Designing an antibody Fv against a glutaredoxin

A phenylalanine, set between the two cysteines of a Cys-Pro-Phe-Cys motif, is the landmark of this site on the glutaredoxin of Venatoribacter cucullus. The binder is an antibody Fv, and its residues are numbered sequentially along each chain.

Target sequence: MKYALHYYDTCPFCQRVLAVLPDLKVPVEKRNVMQNRDWAKQQAQATGRTTVPCLLITDDNGKETWLYESADIIRYLKSR

Starting design: VH: QVQLVQSGGGVVQPGRSLKLSCLASGYTSTFAWMNWVKQRPGRGLEWIGRIDLEDDELHYNQDFKDRFTISRDKSKNTLYLQMNSLRPEDTAVYYCARRSSADMGDWGQGTLVTVSS VL: DIQMTQSPSTLSASVGDRVTITCKASENLKAPVSWYQQKPGKAPKLLIYGNYLLQTGVPSRFSGSGSGTDFTLTISSLQPDDFATYYCGQDDGTPPTFGQGTKVEVK

Structure prediction before any mutation:
Amino acid sequence: MKYALHYYDTCPFCQRVLAVLPDLKVPVEKRNVMQNRDWAKQQAQATGRTTVPCLLITDDNGKETWLYESADIIRYLKSR
Amino acid sequence: QVQLVQSGGGVVQPGRSLKLSCLASGYTSTFAWMNWVKQRPGRGLEWIGRIDLEDDELHYNQDFKDRFTISRDKSKNTLYLQMNSLRPEDTAVYYCARRSSADMGDWGQGTLVTVSS
Amino acid sequence: DIQMTQSPSTLSASVGDRVTITCKASENLKAPVSWYQQKPGKAPKLLIYGNYLLQTGVPSRFSGSGSGTDFTLTISSLQPDDFATYYCGQDDGTPPTFGQGTKVEVK
């Protein structure tokens, strides 16, 4: 399982997810959509949305799941 | 789908008080800010303040802080704006708006308040 | 408070035109700008946040750009549904503030 978080720094709900990342057992790649617009494009092409925060979950077979809402993202990551 | 249904407006005399309501439905998370925004007739938008639904932390525009109070009732899922010592310049449409991940992406229909003698 | 100044105040355009609206902040912004559309008697509708990110359901003919003090909203090919008033908004400083609005009307 690989995890990538789509965010930008001044988003207050992104900051809630970012705050829990250091306490997790699993690494999460940080993808700042203000620094690289290709990440927002990838998300839009896959889901029709550019809403942040958004967690990209990639399984060992390469299957991608996109999880929205900061509370749901935090709950999911803490269960890993 | 998020829906915000507003009520509580009307015509009042200067110096009186009103309490506006904003009934919220259709969301799954308390990680959101609820905002009040004023729009005078034919004018732009003016932010009044917000409440954080997680911890009830309040932030106000200083222009409104002395007369307007934001509160909510969790059991009724309702946001309130208490407006005191109303003045003619408070005549406006008042919107509630929800911010969860984007900026204010969900808006109520607006409530007209008219302050005149 | 951070003042947001839009230009033009009113814009006459025809269907199919490329429309550009600008918004200038009174100081450099660290937080991004949002853009809203409002039709008479209706609440504002969020179009763009994060300077360039489209809100769900917003057509791709809308785009945003800018940084620092200068921000733009562009409609690449104006449609009949796009005649409305547009506002920029910032939340970098307390309080959040909006531009005074730009009315896009039929030429």

At the outset, heavy-chain Phe31 and Trp33 flank the target's Phe13, Trp33 and Arg99 rest on the target's Pro12, and heavy-chain Asp52 forms a salt bridge with the target's Arg16. The light chain covers the target's Tyr8, the stretch from Val33 to Ala40, and the loop carrying Thr50 and Thr51. Each variant is built on the running best, initially this design, and compared with it. All structures and binding effects here are computed, and only experiments could confirm them.

1. Heavy-chain Ala102→Pro with light-chain Ala31→Leu ranks worse. Ala102, in CDR-H3, only grazes the target's Val52, while Ala31, in CDR-L1, rests on the target's Thr10. The variant has no reliable modelled pose. Proline may constrain its loop or leucine may crowd its neighbors, but the two effects cannot be separated.

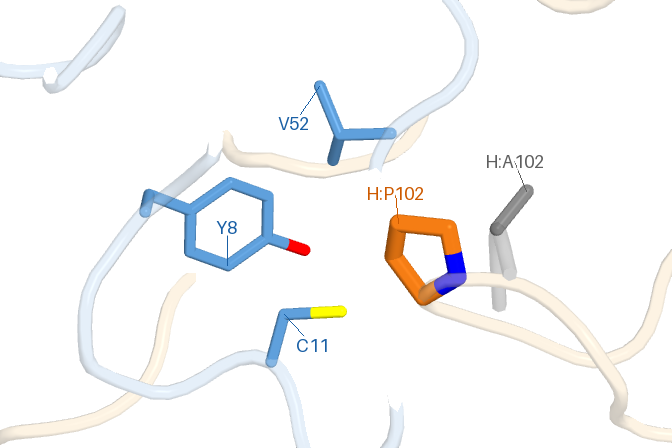
Heavy-chain Ala102→Pro beside the target's Tyr8, Cys11 and Val52, with the old side chain gray, the new one orange and target residues blue. Only one of the repeated predictions is pictured each time, with dashes for its possible hydrogen bonds; some don't hold up in repeat predictions, and the text doesn't count them.

2. Light-chain Tyr49→Pro is predicted to bind worse. This framework tyrosine, just before CDR-L2, lies against the target's Tyr8 and hydrogen-bonds to the backbone of its Thr50 and Thr51. No dependable pose emerges with proline, which lacks a backbone NH and may distort the approach to the loop.

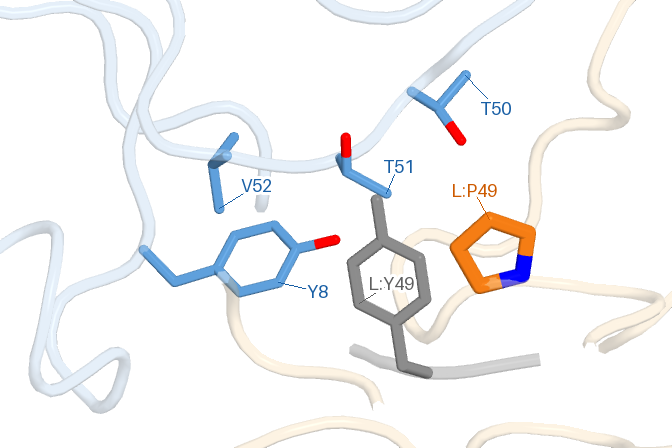
Light-chain Tyr49→Pro with the target's Tyr8, Thr50, Thr51 and Val52.

3. With heavy-chain Glu54→Gln and light-chain Tyr49→Lys, computed binding goes down sharply. Glu54, in CDR-H2, has only a glancing contact with the target's Arg16, and glutamine removes its charge. Lysine puts a long, charged chain where the tyrosine meets the target's Tyr8 and threonine loop. That could be costly, though the pose is too uncertain to tell.

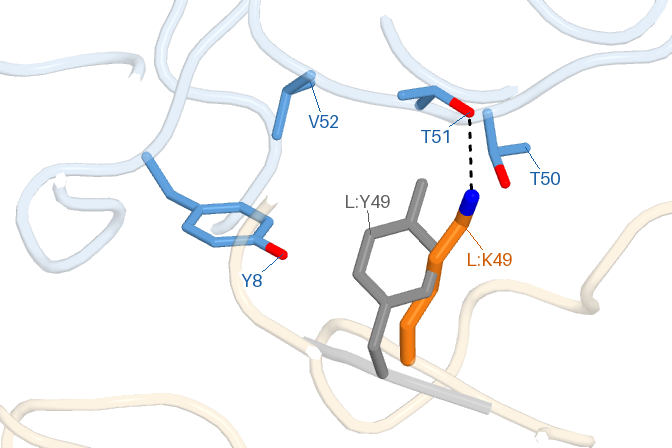
Light-chain Tyr49→Lys with the target's Tyr8, Thr50, Thr51 and Val52.

4. Heavy-chain Ser100→Thr plus light-chain Pro32→Asp is expected to be a weaker binder. Ser100 brushes the target's Phe13 and Glu69, and Pro32 nestles against its Tyr8 and Met34. A carboxylate seems a poor match for that largely nonpolar patch, but the variant cannot be placed confidently, and the threonine may contribute.

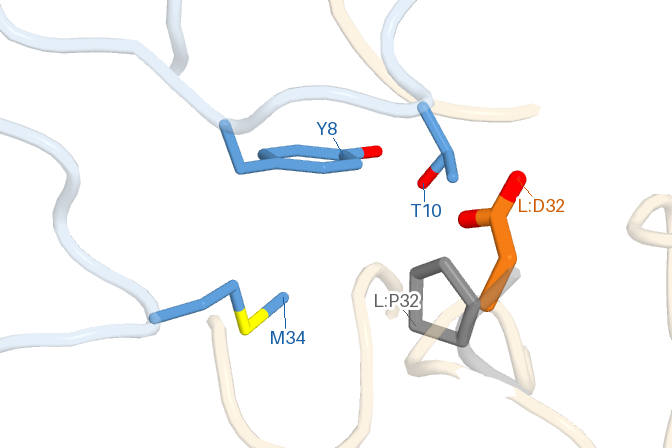
Light-chain Pro32→Asp near the target's Tyr8, Thr10 and Met34.

5. Heavy-chain Phe31→Tyr and light-chain Pro95→Thr leave the ranking about the same. In CDR-H1, tyrosine keeps the phenylalanine's contacts with the target's Phe13, Arg16, Ser70 and Ala71, and also reaches Ile74. Light-chain position 95 makes no lasting contact either way, and light-chain Ala31 loses the target's Thr10. The starting design remains the running best.

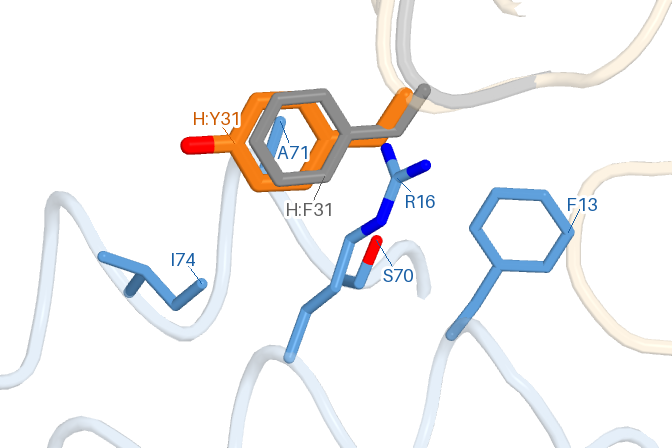
Heavy-chain Phe31→Tyr among the target's Phe13, Arg16, Ser70, Ala71 and Ile74.

6. Heavy-chain Ser29→Lys with heavy-chain Glu54→Leu ranks better. Before and after, position 29 only skims the target's Ala71 and position 54 its Arg16. The new contacts arise nearby: heavy-chain Tyr27 touches and hydrogen-bonds to the target's Asp72, and heavy-chain Thr30 settles against Ala71. CDR-H1 may be seated better, although neither replacement can be credited alone. Both are carried forward.

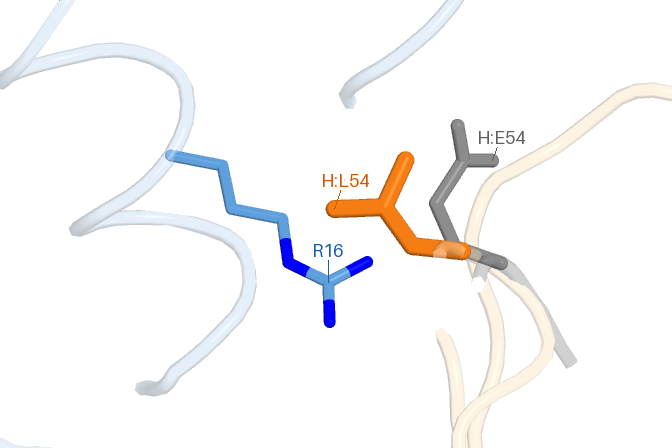
Heavy-chain Glu54→Leu beside the target's Arg16.

7. Light-chain Tyr49→Ser is predicted to bind far better. In the running best, the tyrosine touches the target's Tyr8 and Thr51 and hydrogen-bonds to the backbone from Thr50 to Val52; serine makes no steady contact. Heavy-chain Tyr27 and Thr30 also lose their packing against the target's Asp72 and Ala71, and light-chain Thr56 leaves the target's Arg49. These losses do not explain the gain. Perhaps a small polar residue relieves crowding without proline's rigidity or lysine's length and charge. Ser49 is kept.

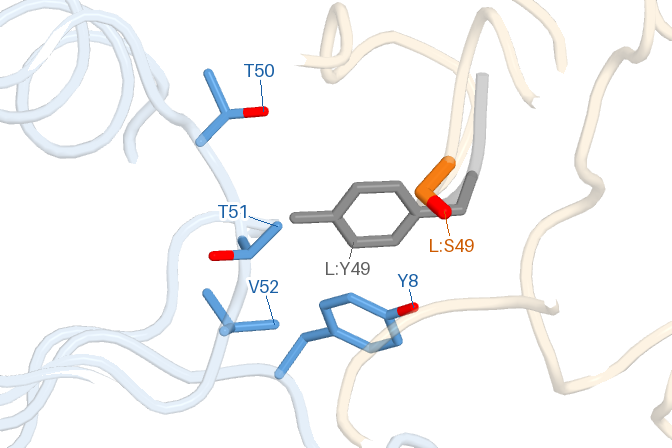
Light-chain Tyr49→Ser with the target's Tyr8, Thr50, Thr51 and Val52.

8. Light-chain Ala31→His and Tyr52→Trp leave computed binding essentially unchanged. Histidine adds hydrogen bonds to the target's Thr10 and reaches its Tyr8. Tryptophan, in CDR-L2, still covers the target's Met34, Arg37 and Ala40 but loses the tyrosine's hydrogen bond to the Val33 backbone. Elsewhere, light-chain Gln55 and Thr56 gain bonds to the target's Thr50 and Gly48, while heavy-chain Tyr27 and Arg99 let go of its Asp72 and Phe13. Gains and losses may cancel, and the pair is not kept.

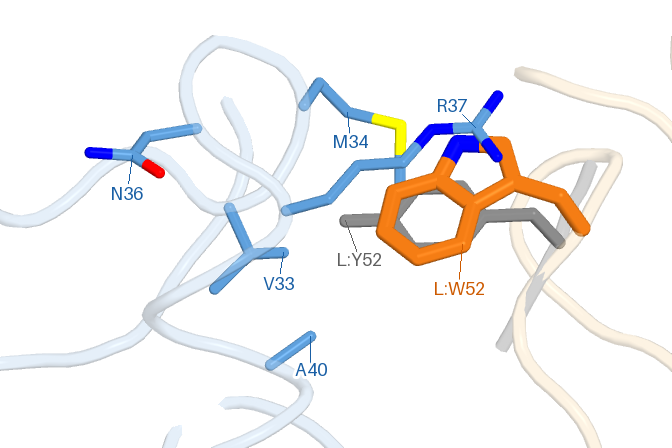
Light-chain Tyr52→Trp beside the target's Val33, Met34, Arg37 and Ala40.

9. Heavy-chain Ser101→Phe is computed to be strongly unfavorable. This CDR-H3 serine sits within light touch of the target's Cys11, Phe13, Thr51 and Val52, and the variant yields no trustworthy pose. A residue with faint contacts on several sides may be closely enclosed, with no room for a ring.

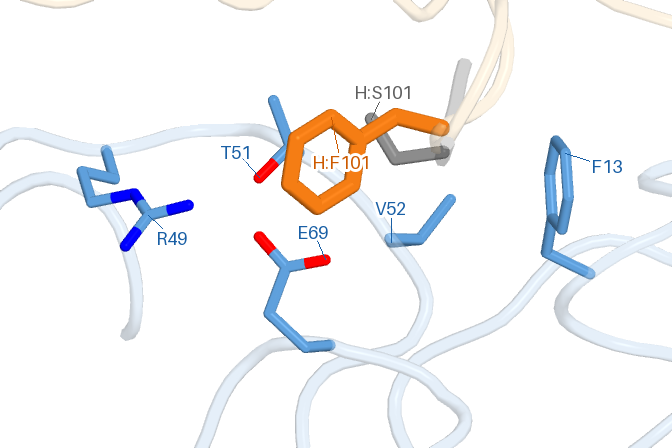
Heavy-chain Ser101→Phe among the target's Phe13, Arg49, Thr51, Val52 and Glu69.

10. Heavy-chain Thr30→Lys ranks about level with the running best. Threonine has marginal contact with the target's Glu69 and Ala71, and lysine holds no steady contact at all. A nearby acid evidently does not guarantee a salt bridge, and Thr30 stays.

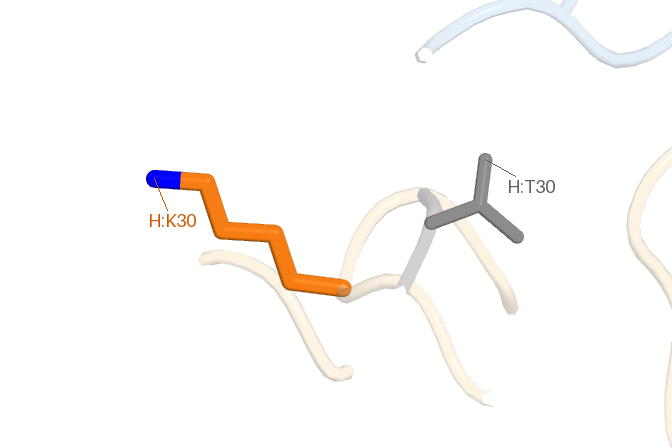
Heavy-chain Thr30→Lys, with the old binder laid onto the new pose and no target residue close enough to draw.

11. Heavy-chain Arg99→Gly with light-chain Tyr52→Phe is expected to be a much weaker binder. Glycine removes the side chain lying on the target's Pro12 and Phe13, and phenylalanine lacks the hydroxyl that bonds to its Val33 backbone. No reliable pose results. Variant 8 loses that same bond without an overall penalty, which points tentatively to the arginine.

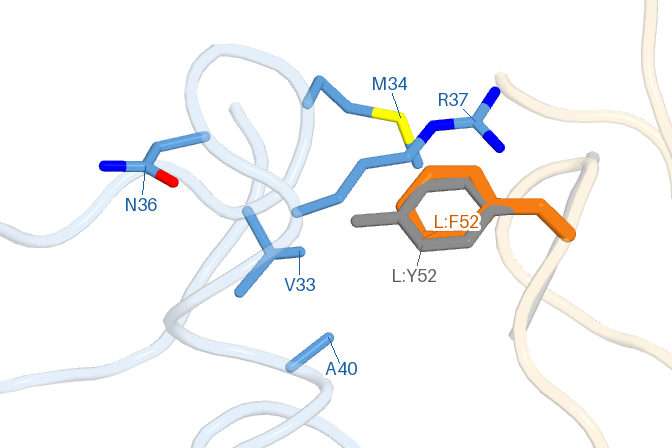
Light-chain Tyr52→Phe, laid onto the earlier design's pose, beside the target's Val33, Met34, Arg37 and Ala40.

12. For heavy-chain Trp33→Met with light-chain Pro32→Tyr, computed binding falls steeply. Trp33 presents a broad, flat face to the target's Pro12 and Phe13, which a flexible methionine is unlikely to reproduce. Tyrosine is much bulkier than the proline fitted against the target's Tyr8 and Met34. The pose is unresolved, and either replacement could be responsible.

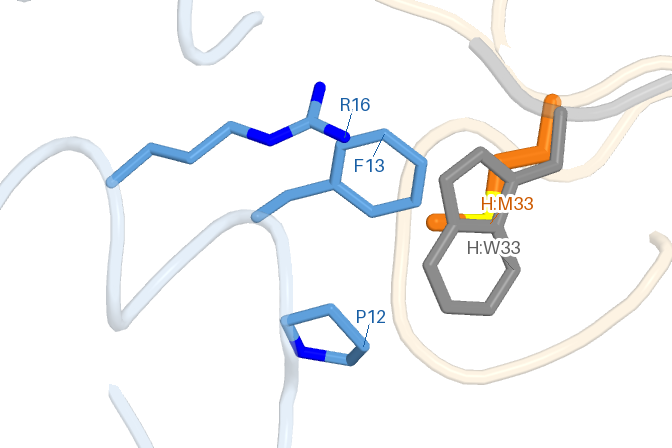
Heavy-chain Trp33→Met facing the target's Pro12, Phe13 and Arg16.

13. Light-chain Leu53→Gly ranks far worse. The CDR-L2 leucine lies against the target's Tyr8 and Thr50, whereas glycine offers only a backbone hydrogen bond to Thr50. Its light-chain neighbors suffer too, as Tyr52 loses its bond to the target's Val33 and Leu54 its bond to Thr50. The leucine appears both to fill space and to hold the loop in position.

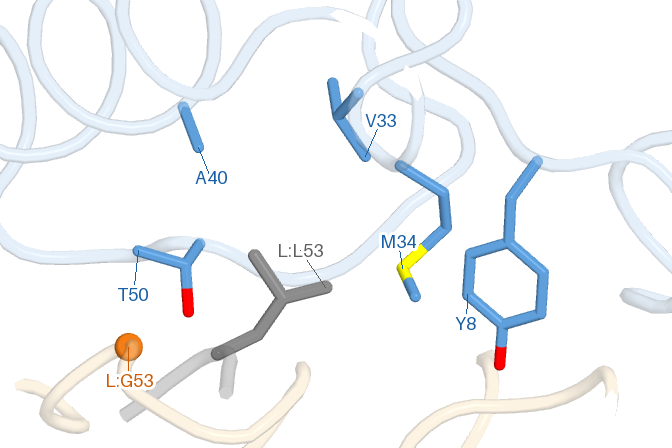
Light-chain Leu53→Gly among the target's Tyr8, Val33, Met34, Ala40 and Thr50.

14. Light-chain Leu53→Val is predicted to bind much worse, and its pose is uncertain. Valine is nonpolar too, but it is shorter and branches next to the backbone, so it may fail to reach the target's Tyr8 and Thr50. Taken with the glycine result, this suggests that leucine's length and shape matter.

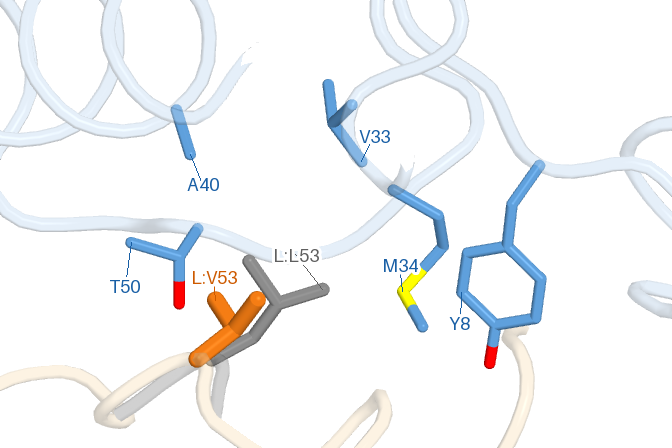
Light-chain Leu53→Val among the target's Tyr8, Val33, Met34, Ala40 and Thr50.

15. Heavy-chain Leu54→Asp with light-chain Asn51→Asp is computed to be unfavorable. Like leucine, the new heavy-chain aspartate only brushes the target's Arg16, forming no salt bridge. Light-chain position 51 has no steady contact in either form, and heavy-chain Tyr27 loses its bond to the target's Asp72. The added acids may pay a desolvation cost without gaining partners.

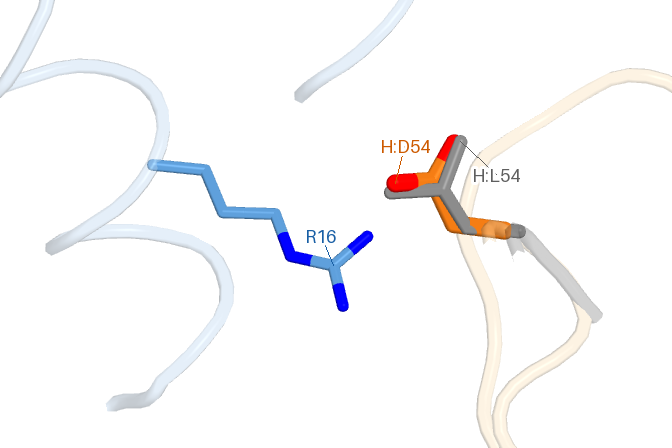
Heavy-chain Leu54→Asp beside the target's Arg16.

16. Light-chain Pro95→Thr and Pro96→Ile together rank far worse. Neither CDR-L3 position holds a contact with the target, before or after. Light-chain Thr56 gains a bond to the target's Gly48 backbone and light-chain Ala31 loses Thr10, which hardly explains so large a drop. Because Thr95 is tolerated in variant 5, the loss of Pro96, or of both prolines, may be disturbing the loop's shape.

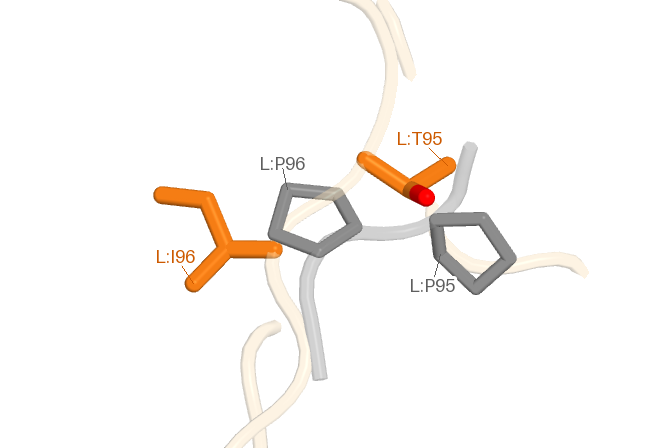
Light-chain Pro95→Thr and Pro96→Ile, with no target residue close enough to draw.

17. Heavy-chain Phe31→Val with heavy-chain Ala102→Leu is predicted to bind worse. Valine keeps the target's Phe13, Arg16 and Ala71 but loses Ser70. Leucine lies against the target's Tyr8, Cys11 and Val52, where alanine only grazes Tyr8 and Val52. Light-chain Gln55 and Thr56 gain bonds to the target's threonine loop, while heavy-chain Tyr27 loses the target's Asp72 and light-chain Pro32 its Met34. Filling the space at heavy-chain 102 is not enough in this combination.

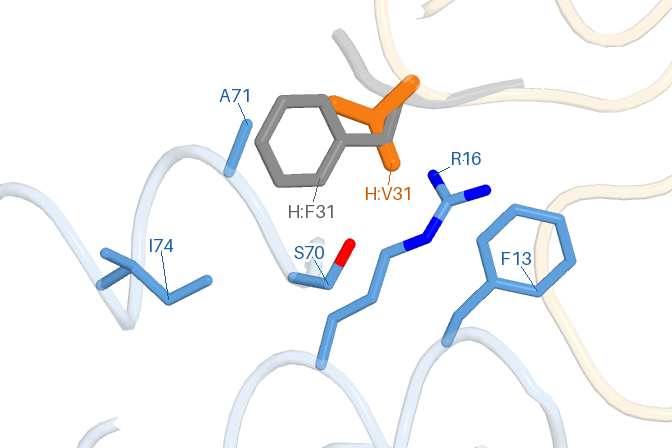
Heavy-chain Phe31→Val among the target's Phe13, Arg16, Ser70, Ala71 and Ile74.

18. With heavy-chain Phe31→Ser and heavy-chain Ala102→Phe, computed binding goes up. Serine gives up the ring's packing around the target's Phe13, instead touching Glu69 and hydrogen-bonding to the Ala71 backbone. Phe102 lies against the target's Tyr8 and Val52. Heavy-chain Thr28 takes over from Tyr27 in bonding to the target's Asp72, and heavy-chain Thr30 and Leu54 engage its Arg16. Light-chain Ala31 and Leu54 lose the target's Thr10 and Thr50, respectively. Unlike variant 17, this pair supplies a hydrogen-bonding side chain and an aromatic ring, either of which may account for the gain. Both are kept.

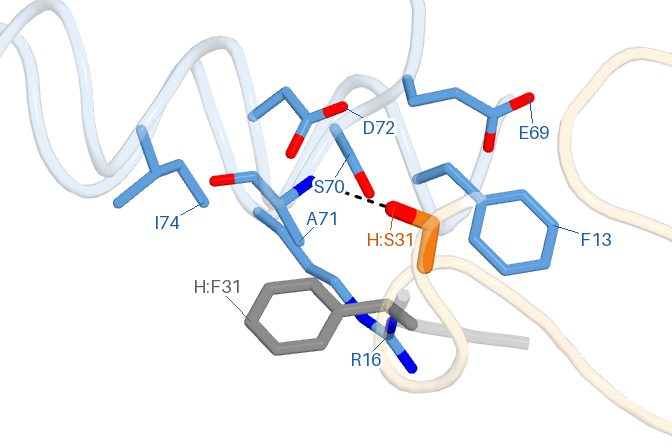
Heavy-chain Phe31→Ser among the target's Phe13, Arg16, Glu69, Ser70, Ala71 and Asp72.

Variant 18 is the best design overall. It carries heavy-chain Ser29→Lys, Phe31→Ser, Glu54→Leu and Ala102→Phe, plus light-chain Tyr49→Ser. It ranks far better than the start, and its interface is predicted with confidence.

Final design: VH: QVQLVQSGGGVVQPGRSLKLSCLASGYTKTSAWMNWVKQRPGRGLEWIGRIDLLDDELHYNQDFKDRFTISRDKSKNTLYLQMNSLRPEDTAVYYCARRSSFDMGDWGQGTLVTVSS VL: DIQMTQSPSTLSASVGDRVTITCKASENLKAPVSWYQQKPGKAPKLLISGNYLLQTGVPSRFSGSGSGTDFTLTISSLQPDDFATYYCGQDDGTPPTFGQGTKVEVK

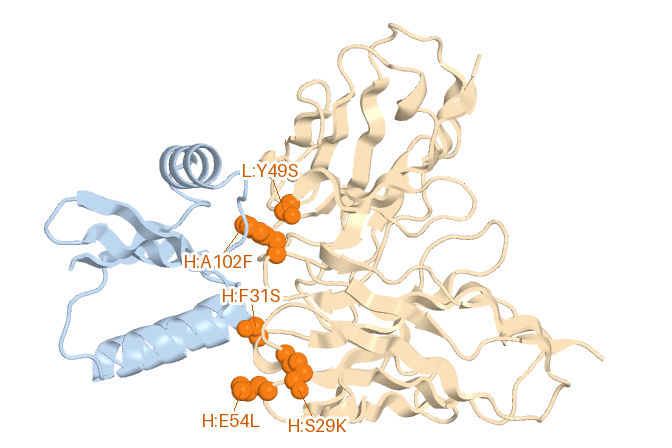
The final complex, with the target pale blue, the binder pale orange and side chains that differ from the start shown as orange spheres.

The predictions favor broad or long side chains over the target's Pro12 and Phe13, as heavy-chain Trp33 and Arg99 provide. Around the target's Tyr8, they favor well-fitted nonpolar residues: light-chain Pro32 toward Met34, heavy-chain Phe102 toward Val52, and light-chain Leu53 against nearby Thr50. Small polar residues suit light-chain 49 and heavy-chain 101, where serine bonds to the target's Val52 backbone.

Polar partners complete the modelled interface. Heavy-chain Asp52 pairs with the target's Arg16, heavy-chain Arg98 and Ser100 with its Glu69, and heavy-chain Thr28 with its Asp72. Heavy-chain Ser31, accepted together with Phe102, bonds to the target's Ala71 backbone, and light-chain Tyr52 to that of Val33.

The clearest things to avoid are shortening light-chain Leu53, placing a ring at heavy-chain 101 and putting proline at light-chain 49. Paired replacements also caution against stripping the cover from the target's Pro12 and Phe13, adding unpartnered acids, and replacing both CDR-L3 prolines.